Biochemist: A tryptophan sits on a helix at the binding site of this target, a winged helix family transcriptional regulator from Actinomycetes.

The target sequence is MIKVQEISIDPSTRRAWRAGEEITLSRKEFDLVHALITRAGDIVTRDELMREVWHTSFWTSSKTIDVHLGWVRRKLGDDSRRPHLITTIRGKGLRFEKSSPAA

The starting minibinder, 73 residues long, is PTRVERLKQEMMRRLERLVREAQAAGASPKALADGAFDVLLYVVRKEGATEEEAEALYELYEAEMRKIRRRLQ

Here is the predicted structure of the unmutated complex.
């Protein structure tokens, strides 16, 4: 069980919760959250995400990260305009925040 | 047929055309994957697909890219 802010995941069962209520993530959505939350506070690069979640030897578009991030944010209750969970660091990657930023 | 089945059929028709044109033009694998993803996004926007429908279309996109990769090996 990994918990950061109101989000919990269990990698062994591939289950996820938001403030104690279970949420359903697709395979890629779970893998994206898992890659980010295990490195909470650190930037995970887009290349790392493509390699670890989408496997770099596979034909796919890097735009898939942004589409899946949008779906993840909605399911986690994260506001894409002012996120408190997953921050986009332009030109570098994504970061799962250890704590909510000040209002 | 269900709405998601109609969306899948439309996406496949557009993908088949794109793949033919891209291969005839000598497009790189990355350019083909990017263009195919744009087809997915176009169908999602045009039809106002739900998130569930868009996830299903994504799975079809991924399966089709895997098939194309195998044919080029």
């Amino acid at each position: 069980m990994i918990k950061v802010q109101e989000i919990s995941i269990d990698p062994s069962t591939r289950r996820a919760w938001r403030a104690g209520e279970e949420i359903t993530l697709s395979r890629k959505e779970f893998d994206l959250v898992h890659a980010l939350i295990t490195r909470a506070g650190d930037i995970v690069t887009r290349d790392e995400l493509m390699r670890e979640v989408w496997h770099t030897s596979f034909w796919t578009s890097s735009k898939t990260i942004d589409v899946h991030l949008g779906w993840v944010r909605r399911k986690l209750g994260d506001d894409s305009r002012r996120p408190h969970l997953i921050t986009t660091i332009r030109g570098k990657g994504l970061r799962f925040e250890k704590s909510s930023p000040a209002a | 047929p269900t709405r998601v089945e109609r969306l899948k059929q439309e996406m496949m028709r557009r993908l088949e055309r794109l793949v033919r044109e891209a291969q005839a033009a000598g497009a790189s694998p990355k350019a083909l994957a990017d263009g195919a993803f744009d087809v997915l996004l176009y169908v999602v926007r045009k039809e106002g697909a739900t998130e569930e429908e868009a996830e299903a279309l994504y799975e079809l996109y991924e399966a089709e890219m895997r098939k194309i990769r195998r044919r080029l090996q």

How do they meet?

Structural biologist: That tryptophan is the target's Trp71, and the binder's third helix lies against it. The second helix covers the target's Ser61, Lys63, Thr64 and Val67, and both helices reach Trp59 in a target loop. The structures here are models, so every effect on binding is a prediction, not a measurement. Each design is compared with the best so far, which I call the template.

Biochemist: What does Asp38 to Lys do in the binder's second helix?

Structural biologist: It is predicted to weaken binding. Asp38 forms a salt bridge with the target's Lys63, whereas the lysine finds no steady partner. The binder's Tyr58 gains a hydrogen bond to the target's Thr64, but that apparently cannot make up for replacing an attractive pair with like charges.

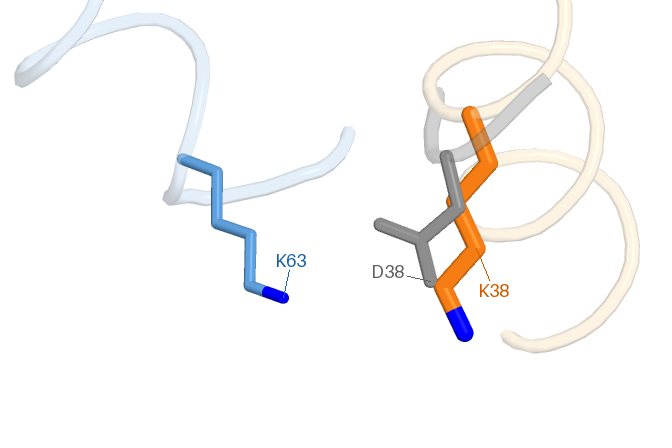
Asp38 to Lys beside the target's Lys63, with the old side chain gray, the new one orange and target residues blue. Each close-up shows one of several predicted models, with close polar atoms joined by dashes; a bond that most other predictions lack is treated as absent in the text.

Biochemist: And Asp38 to Tyr?

Structural biologist: This also comes out behind in the prediction. The ring rests against the target's Lys63 but cannot form a salt bridge. Together, the two edits suggest that the negative charge matters here, and mere contact is no substitute.

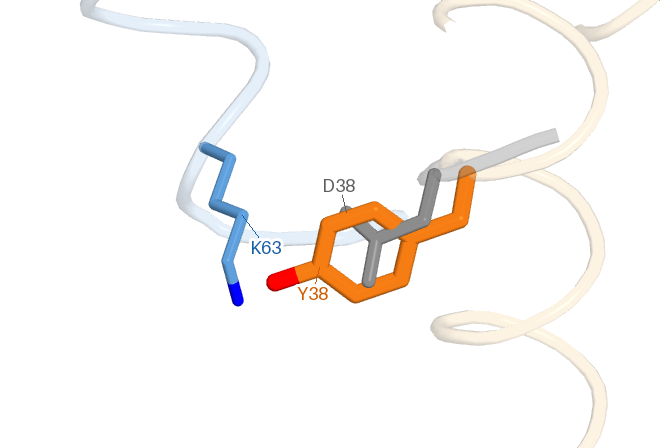
Asp38 to Tyr, shown with the target's Lys63.

Biochemist: How about Tyr58 to Asn, in the third helix?

Structural biologist: That is computed to be unfavorable. Tyrosine lies against the target's His68 and Trp71 while hydrogen bonding to Trp54. The shorter asparagine only grazes Thr64 and His68. The binder's Glu62 picks up a hydrogen bond to Trp54, but the aromatic packing is gone, which probably explains the loss.

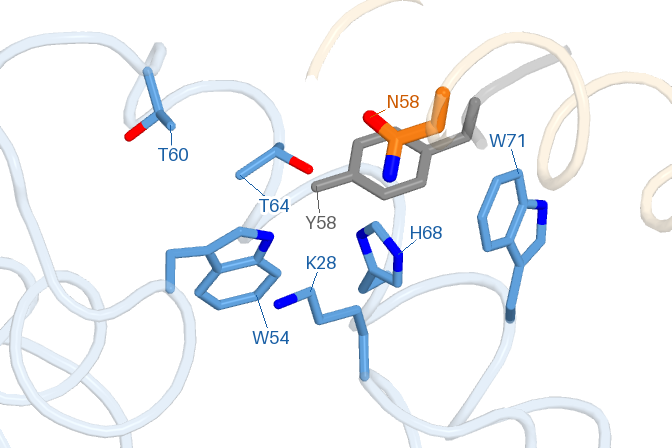
Tyr58 to Asn among the target's Lys28, Trp54, Thr60, Thr64, His68 and Trp71.

Biochemist: What happens with Phe37 to Ala, in the second helix?

Structural biologist: Binding is predicted to weaken sharply. The phenylalanine spans the target's Ser61, Lys63, Thr64 and Val67, and with alanine the model cannot place the binder reliably. A methyl group covers little of that patch, so I infer that the ring is an anchor.

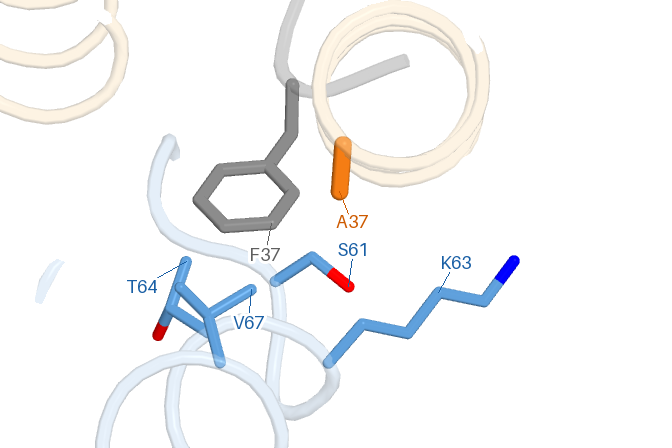
Phe37 to Ala, with the target's Ser61, Lys63, Thr64 and Val67.

Biochemist: And Met12 to Arg, in the first helix?

Structural biologist: The prediction is essentially unchanged. Neither side chain makes steady contact with the target, so the added charge has no evident partner there. The template keeps its methionine.

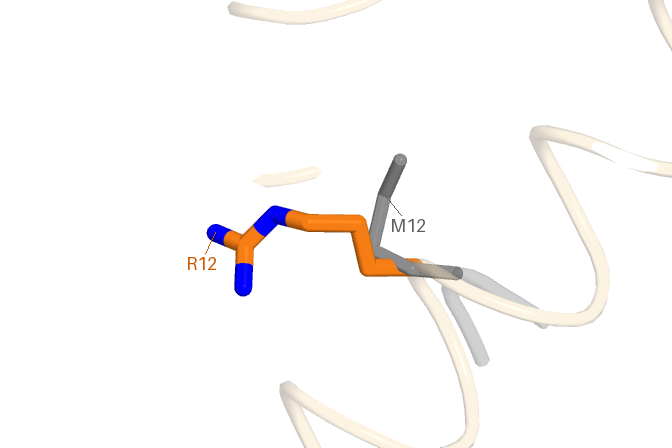
Met12 to Arg, with no target residue close enough to be drawn.

Biochemist: What about Pro29 to Gly, in the second helix?

Structural biologist: It is computed to be about neutral. Proline sits against the target's Trp59, while glycine just brushes Phe58 and Trp59. The proline's packing seems to contribute little.

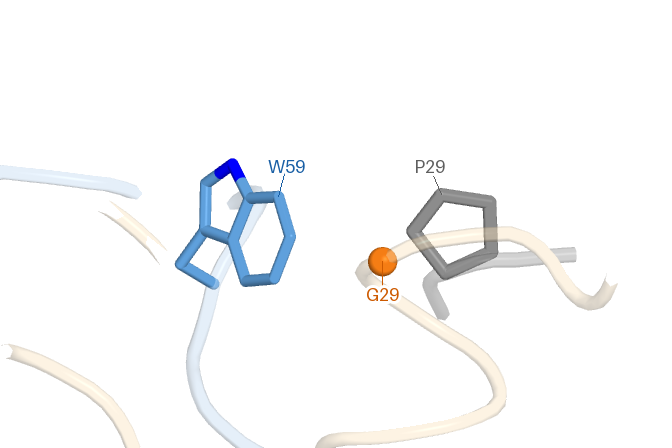
Pro29 to Gly near the target's Trp59.

Biochemist: Does Pro29 to Glu behave differently?

Structural biologist: No, it comes out level with the template too. Glutamate lies against the target's Trp59 as proline does. The position accepts quite different chemistry without a predicted gain, and proline stays for now.

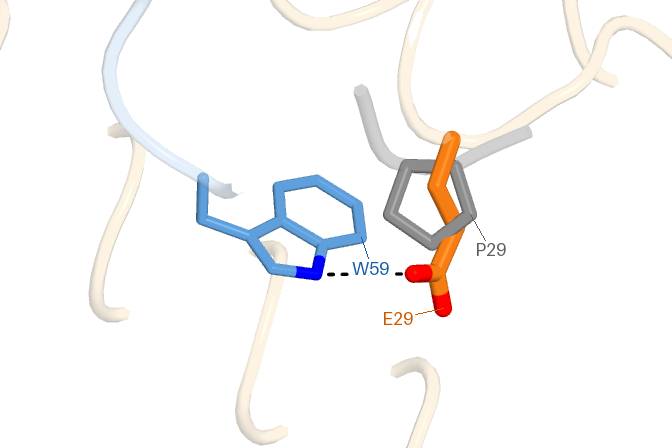
Pro29 to Glu, shown with the target's Trp59.

Biochemist: What if Ala31 to Asp is combined with Phe37 to Thr?

Structural biologist: That design comes out far behind in the prediction, with no dependable binding arrangement. Ala31, also in the second helix, has no steady target contact to lose. Threonine is too small to reproduce the ring's coverage from the target's Ser61 to Val67, which fits the alanine result, although the new aspartate could contribute too.

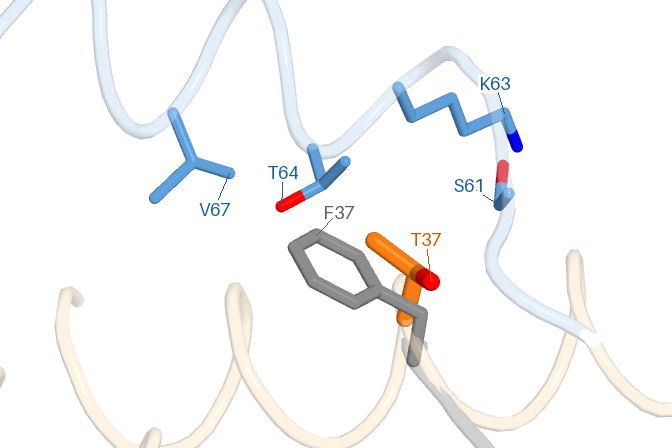
Phe37 to Thr, with the target's Ser61, Lys63, Thr64 and Val67.

Biochemist: How does Asp34 to Glu fare together with Glu51 to Leu?

Structural biologist: The pair is computed to be strongly unfavorable. In the template, Asp34 on the second helix hydrogen bonds to the target's Ser61. Glu51 on the third lies against the target's Trp71 and Arg74, forming a salt bridge with the arginine. One edit lengthens a polar side chain and the other removes a polar group, but the binder's placement becomes too uncertain to say which is responsible.

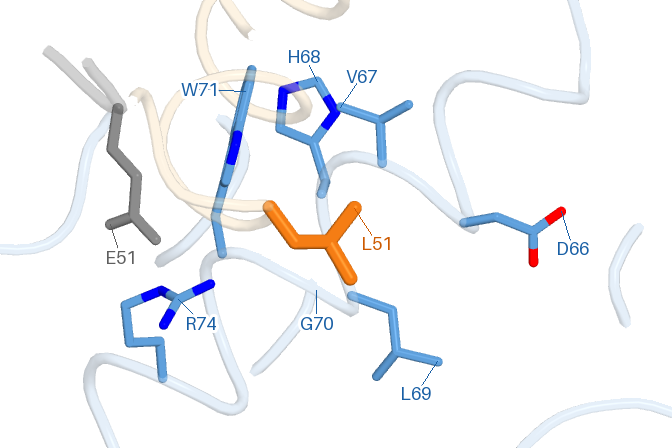
Glu51 to Leu laid onto the earlier design's pose, with target residues Asp66 through Trp71 and Arg74.

Biochemist: And Arg69 to Leu, farther along the third helix?

Structural biologist: Predicted binding hardly moves. Arginine leans on the target's Trp59, and leucine touches both Phe58 and Trp59. A hydrophobic side chain looks well suited to those rings, yet brings no clear benefit, so the template stands.

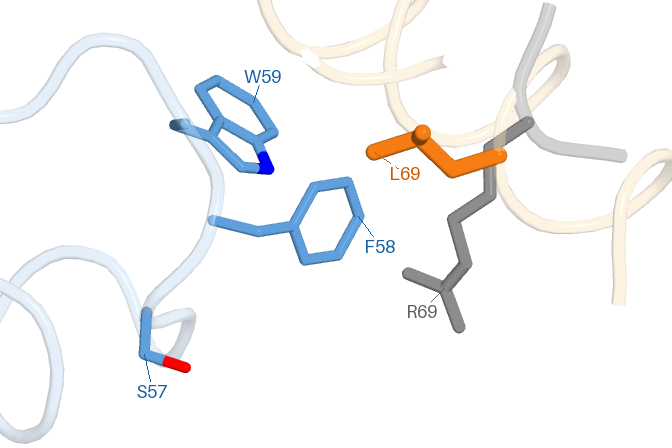
Arg69 to Leu beside the target's Ser57, Phe58 and Trp59.

Biochemist: What about Ala33 to Asp with Phe37 to Tyr?

Structural biologist: Together they are predicted to weaken binding greatly, and the model settles on no reliable complex. Ala33, in the second helix, fits against the target's Trp59 and Thr60, where a charged group might be hard to bury. Tyrosine adds a hydroxyl to the ring facing the target's Val67 and its neighbors. Either could disrupt the fit, and this design cannot separate them.

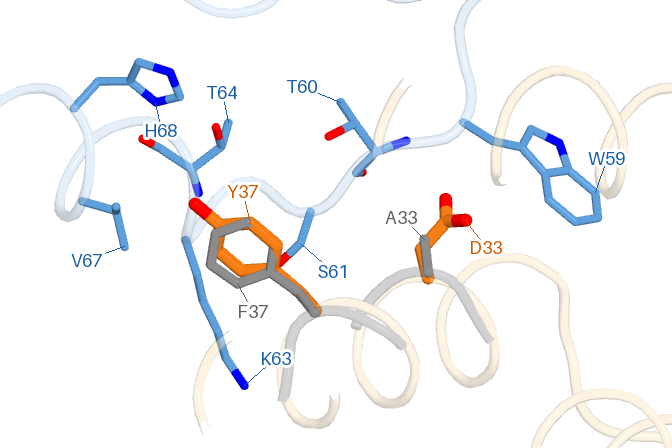
Phe37 to Tyr and Ala33 to Asp laid onto the earlier design's pose, with the target's Trp59, Thr60, Ser61, Lys63, Thr64, Val67 and His68.

Biochemist: What does Arg69 to Gly do?

Structural biologist: It is computed to be favorable, and this design becomes the template. Glycine keeps only a glancing contact with the target's Trp59, where arginine packs against it, and the binder's Tyr58 gains a hydrogen bond to the target's Thr64. The contacts do not really explain the gain, since that same bond appears with Asp38 to Lys.

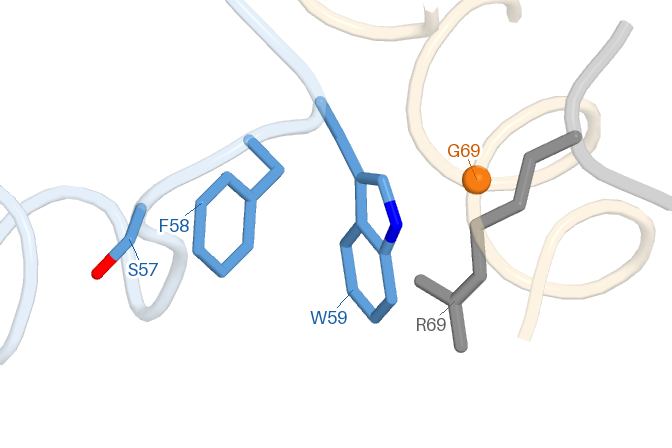
Arg69 to Gly, with the target's Ser57, Phe58 and Trp59.

Biochemist: With Gly69 in place, how does Pro29 to Tyr do?

Structural biologist: It comes out behind in the prediction. Proline now only skims the target's Phe58, while tyrosine packs against Trp59. Meanwhile, the binder's Tyr58 trades its hydrogen bond to the target's Thr64 for simple contact. The bulky ring may shift the binder a little, though that is an inference.

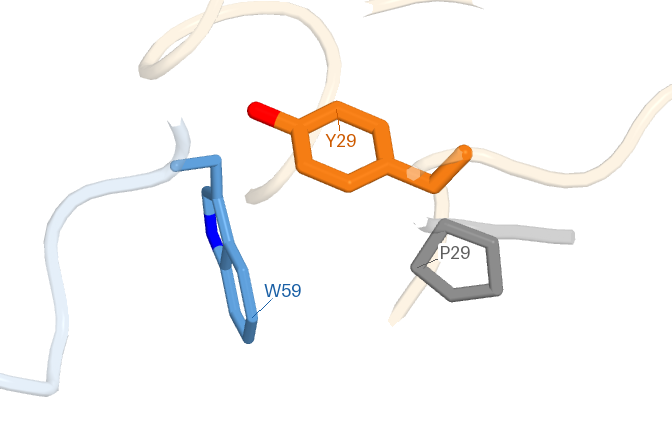
Pro29 to Tyr next to the target's Trp59.

Biochemist: And Glu51 to Gln?

Structural biologist: That edit is predicted to strengthen binding, and it joins Gly69 in the template. Glutamine gives up the salt bridge with the target's Arg74, but stays against Trp71 and hydrogen bonds to its backbone. An amide can donate a hydrogen bond, unlike a charged carboxylate, which may be the advantage. Elsewhere, the binder's Tyr61 gains a hydrogen bond to the backbone of the target's Ser61, while Tyr58 loses its bond to Thr64.

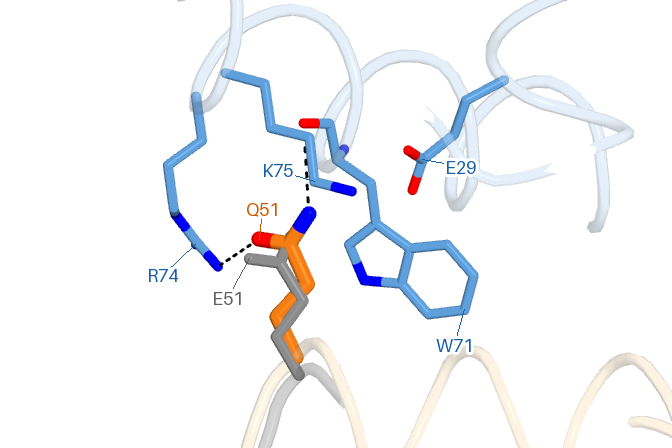
Glu51 to Gln among the target's Glu29, Trp71, Arg74 and Lys75.

Biochemist: What comes of Tyr58 to Trp plus Glu59 to Ala, both in the third helix?

Structural biologist: The combination is computed to be highly unfavorable, leaving the binder without a trustworthy placement. In the template, Tyr58 nestles against the target's Lys28, His68 and Trp71 and hydrogen bonds to Trp54, while Glu59 forms a salt bridge with the target's Arg27. Tryptophan is bulkier and lacks the hydroxyl, and alanine cannot pair with arginine. Either change, or both, could be at fault.

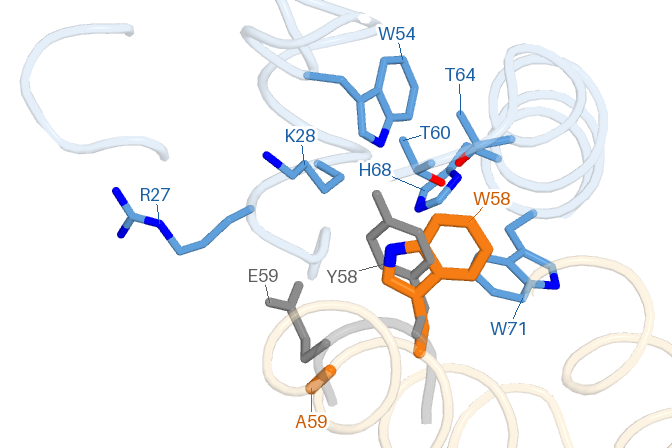
Tyr58 to Trp and Glu59 to Ala, with the target's Arg27, Lys28, Trp54, Thr60, Thr64, His68 and Trp71.

Biochemist: How about Phe37 to Trp?

Structural biologist: Binding is predicted to weaken. Tryptophan covers the same target patch of Ser61, Lys63, Thr64 and Val67, but its neighbors lose their hold. The binder's Ala33 leaves Thr60, Asp34 loses its hydrogen bond to Ser61, and Asp38 loses its salt bridge with Lys63. The larger ring probably props the second helix away from the target, so fit seems to matter more than bulk.

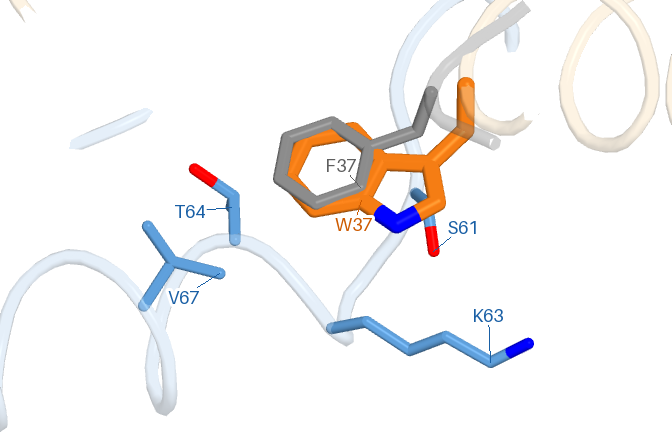
Phe37 to Trp against the target's Ser61, Lys63, Thr64 and Val67.

Biochemist: And Pro29 to Leu with Leu40 to Phe, both in the second helix?

Structural biologist: This design comes out ahead in the prediction, and both edits enter the template. Leu29 has no steady target contact, where proline grazes Phe58. Phe40 reaches the target's Trp71, whereas Leu40 has no steady partner. The binder's Glu55 also gains contact with the target's Glu29, and Tyr58 recovers its hydrogen bond to Thr64, while Tyr61 loses its bond to Ser61. The new aromatic packing is a plausible cause, but neither edit appears alone.

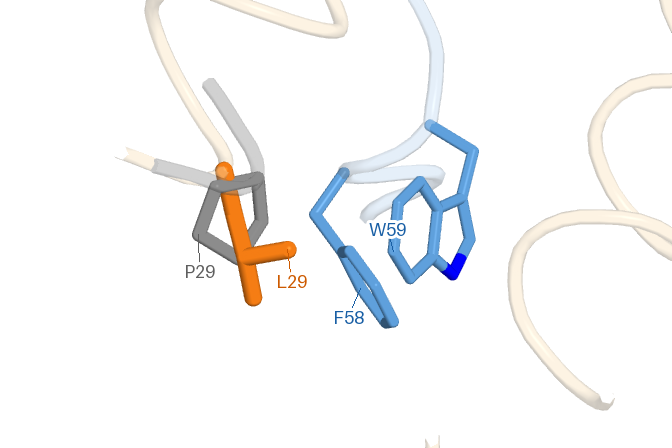
Pro29 to Leu near the target's Phe58 and Trp59.

Biochemist: What about Gly69 to Val?

Structural biologist: It makes no appreciable difference to the prediction, so glycine stays. Valine packs against the target's Trp59, with which glycine now has no steady contact. However, the binder's Asp34 loses its hydrogen bond to the target's Ser61, and Glu55 its packing against Glu29. Those changes may offset each other.

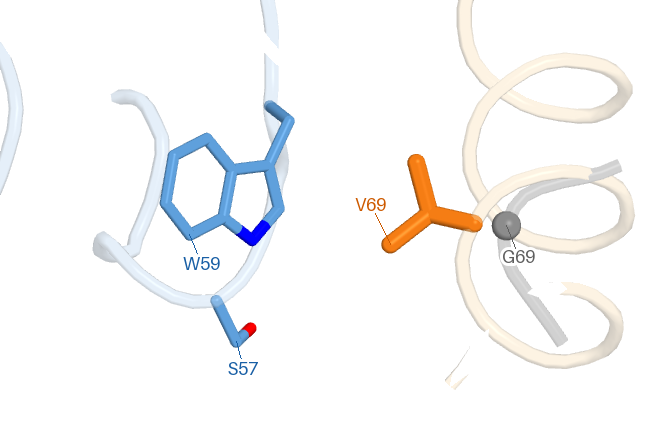
Gly69 to Val beside the target's Ser57 and Trp59.

Biochemist: Which design is best overall?

Structural biologist: The one carrying Pro29 to Leu, Leu40 to Phe, Glu51 to Gln and Arg69 to Gly. It comes out far ahead of the start in the prediction, with a confidently modeled interface.

Its sequence is PTRVERLKQEMMRRLERLVREAQAAGASLKALADGAFDVFLYVVRKEGATQEEAEALYELYEAEMRKIGRRLQ

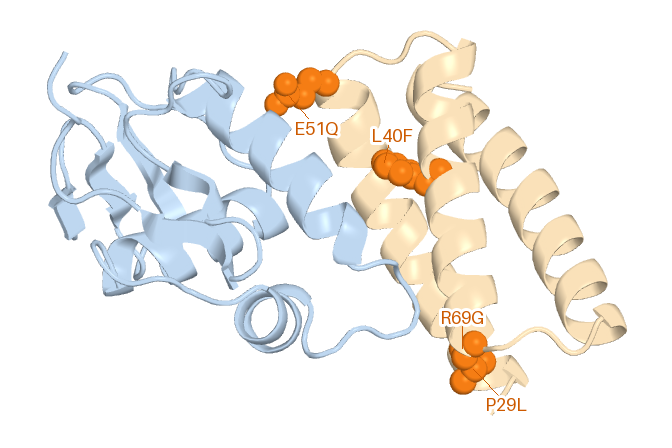
The final complex, with the target pale blue, the binder pale orange and side chains that differ from the start as orange spheres.

Biochemist: So what does this target want from a binder?

Structural biologist: The predictions favor two well-fitted aromatic anchors: Phe37 on the target's patch from Ser61 to Val67, and Tyr58 against His68 and Trp71, hydrogen bonding to Trp54 and Thr64. The binder's Phe40 and Ala54 add packing around Trp71. Position 51 does best with a neutral amide, which in the final model hydrogen bonds to both the Trp71 backbone and Arg74.

They also favor a negative charge at binder position 38, facing Lys63. The binder's Glu55, Glu59 and Glu62 pair with the target's Lys75, Arg27 and Lys28, respectively, although their individual value is untested. The small Ala33 and polar Asp34 are sensible to keep, with the caveat that they change only in paired edits.

The predictions argue against shrinking or enlarging Phe37, shortening Tyr58 or removing the charge of Asp38. Near the target's Trp59, which the binder's Ala33 and Met65 already cover, they favor glycine over arginine at position 69, disfavor tyrosine at 29, and give no reward for extra packing from either position.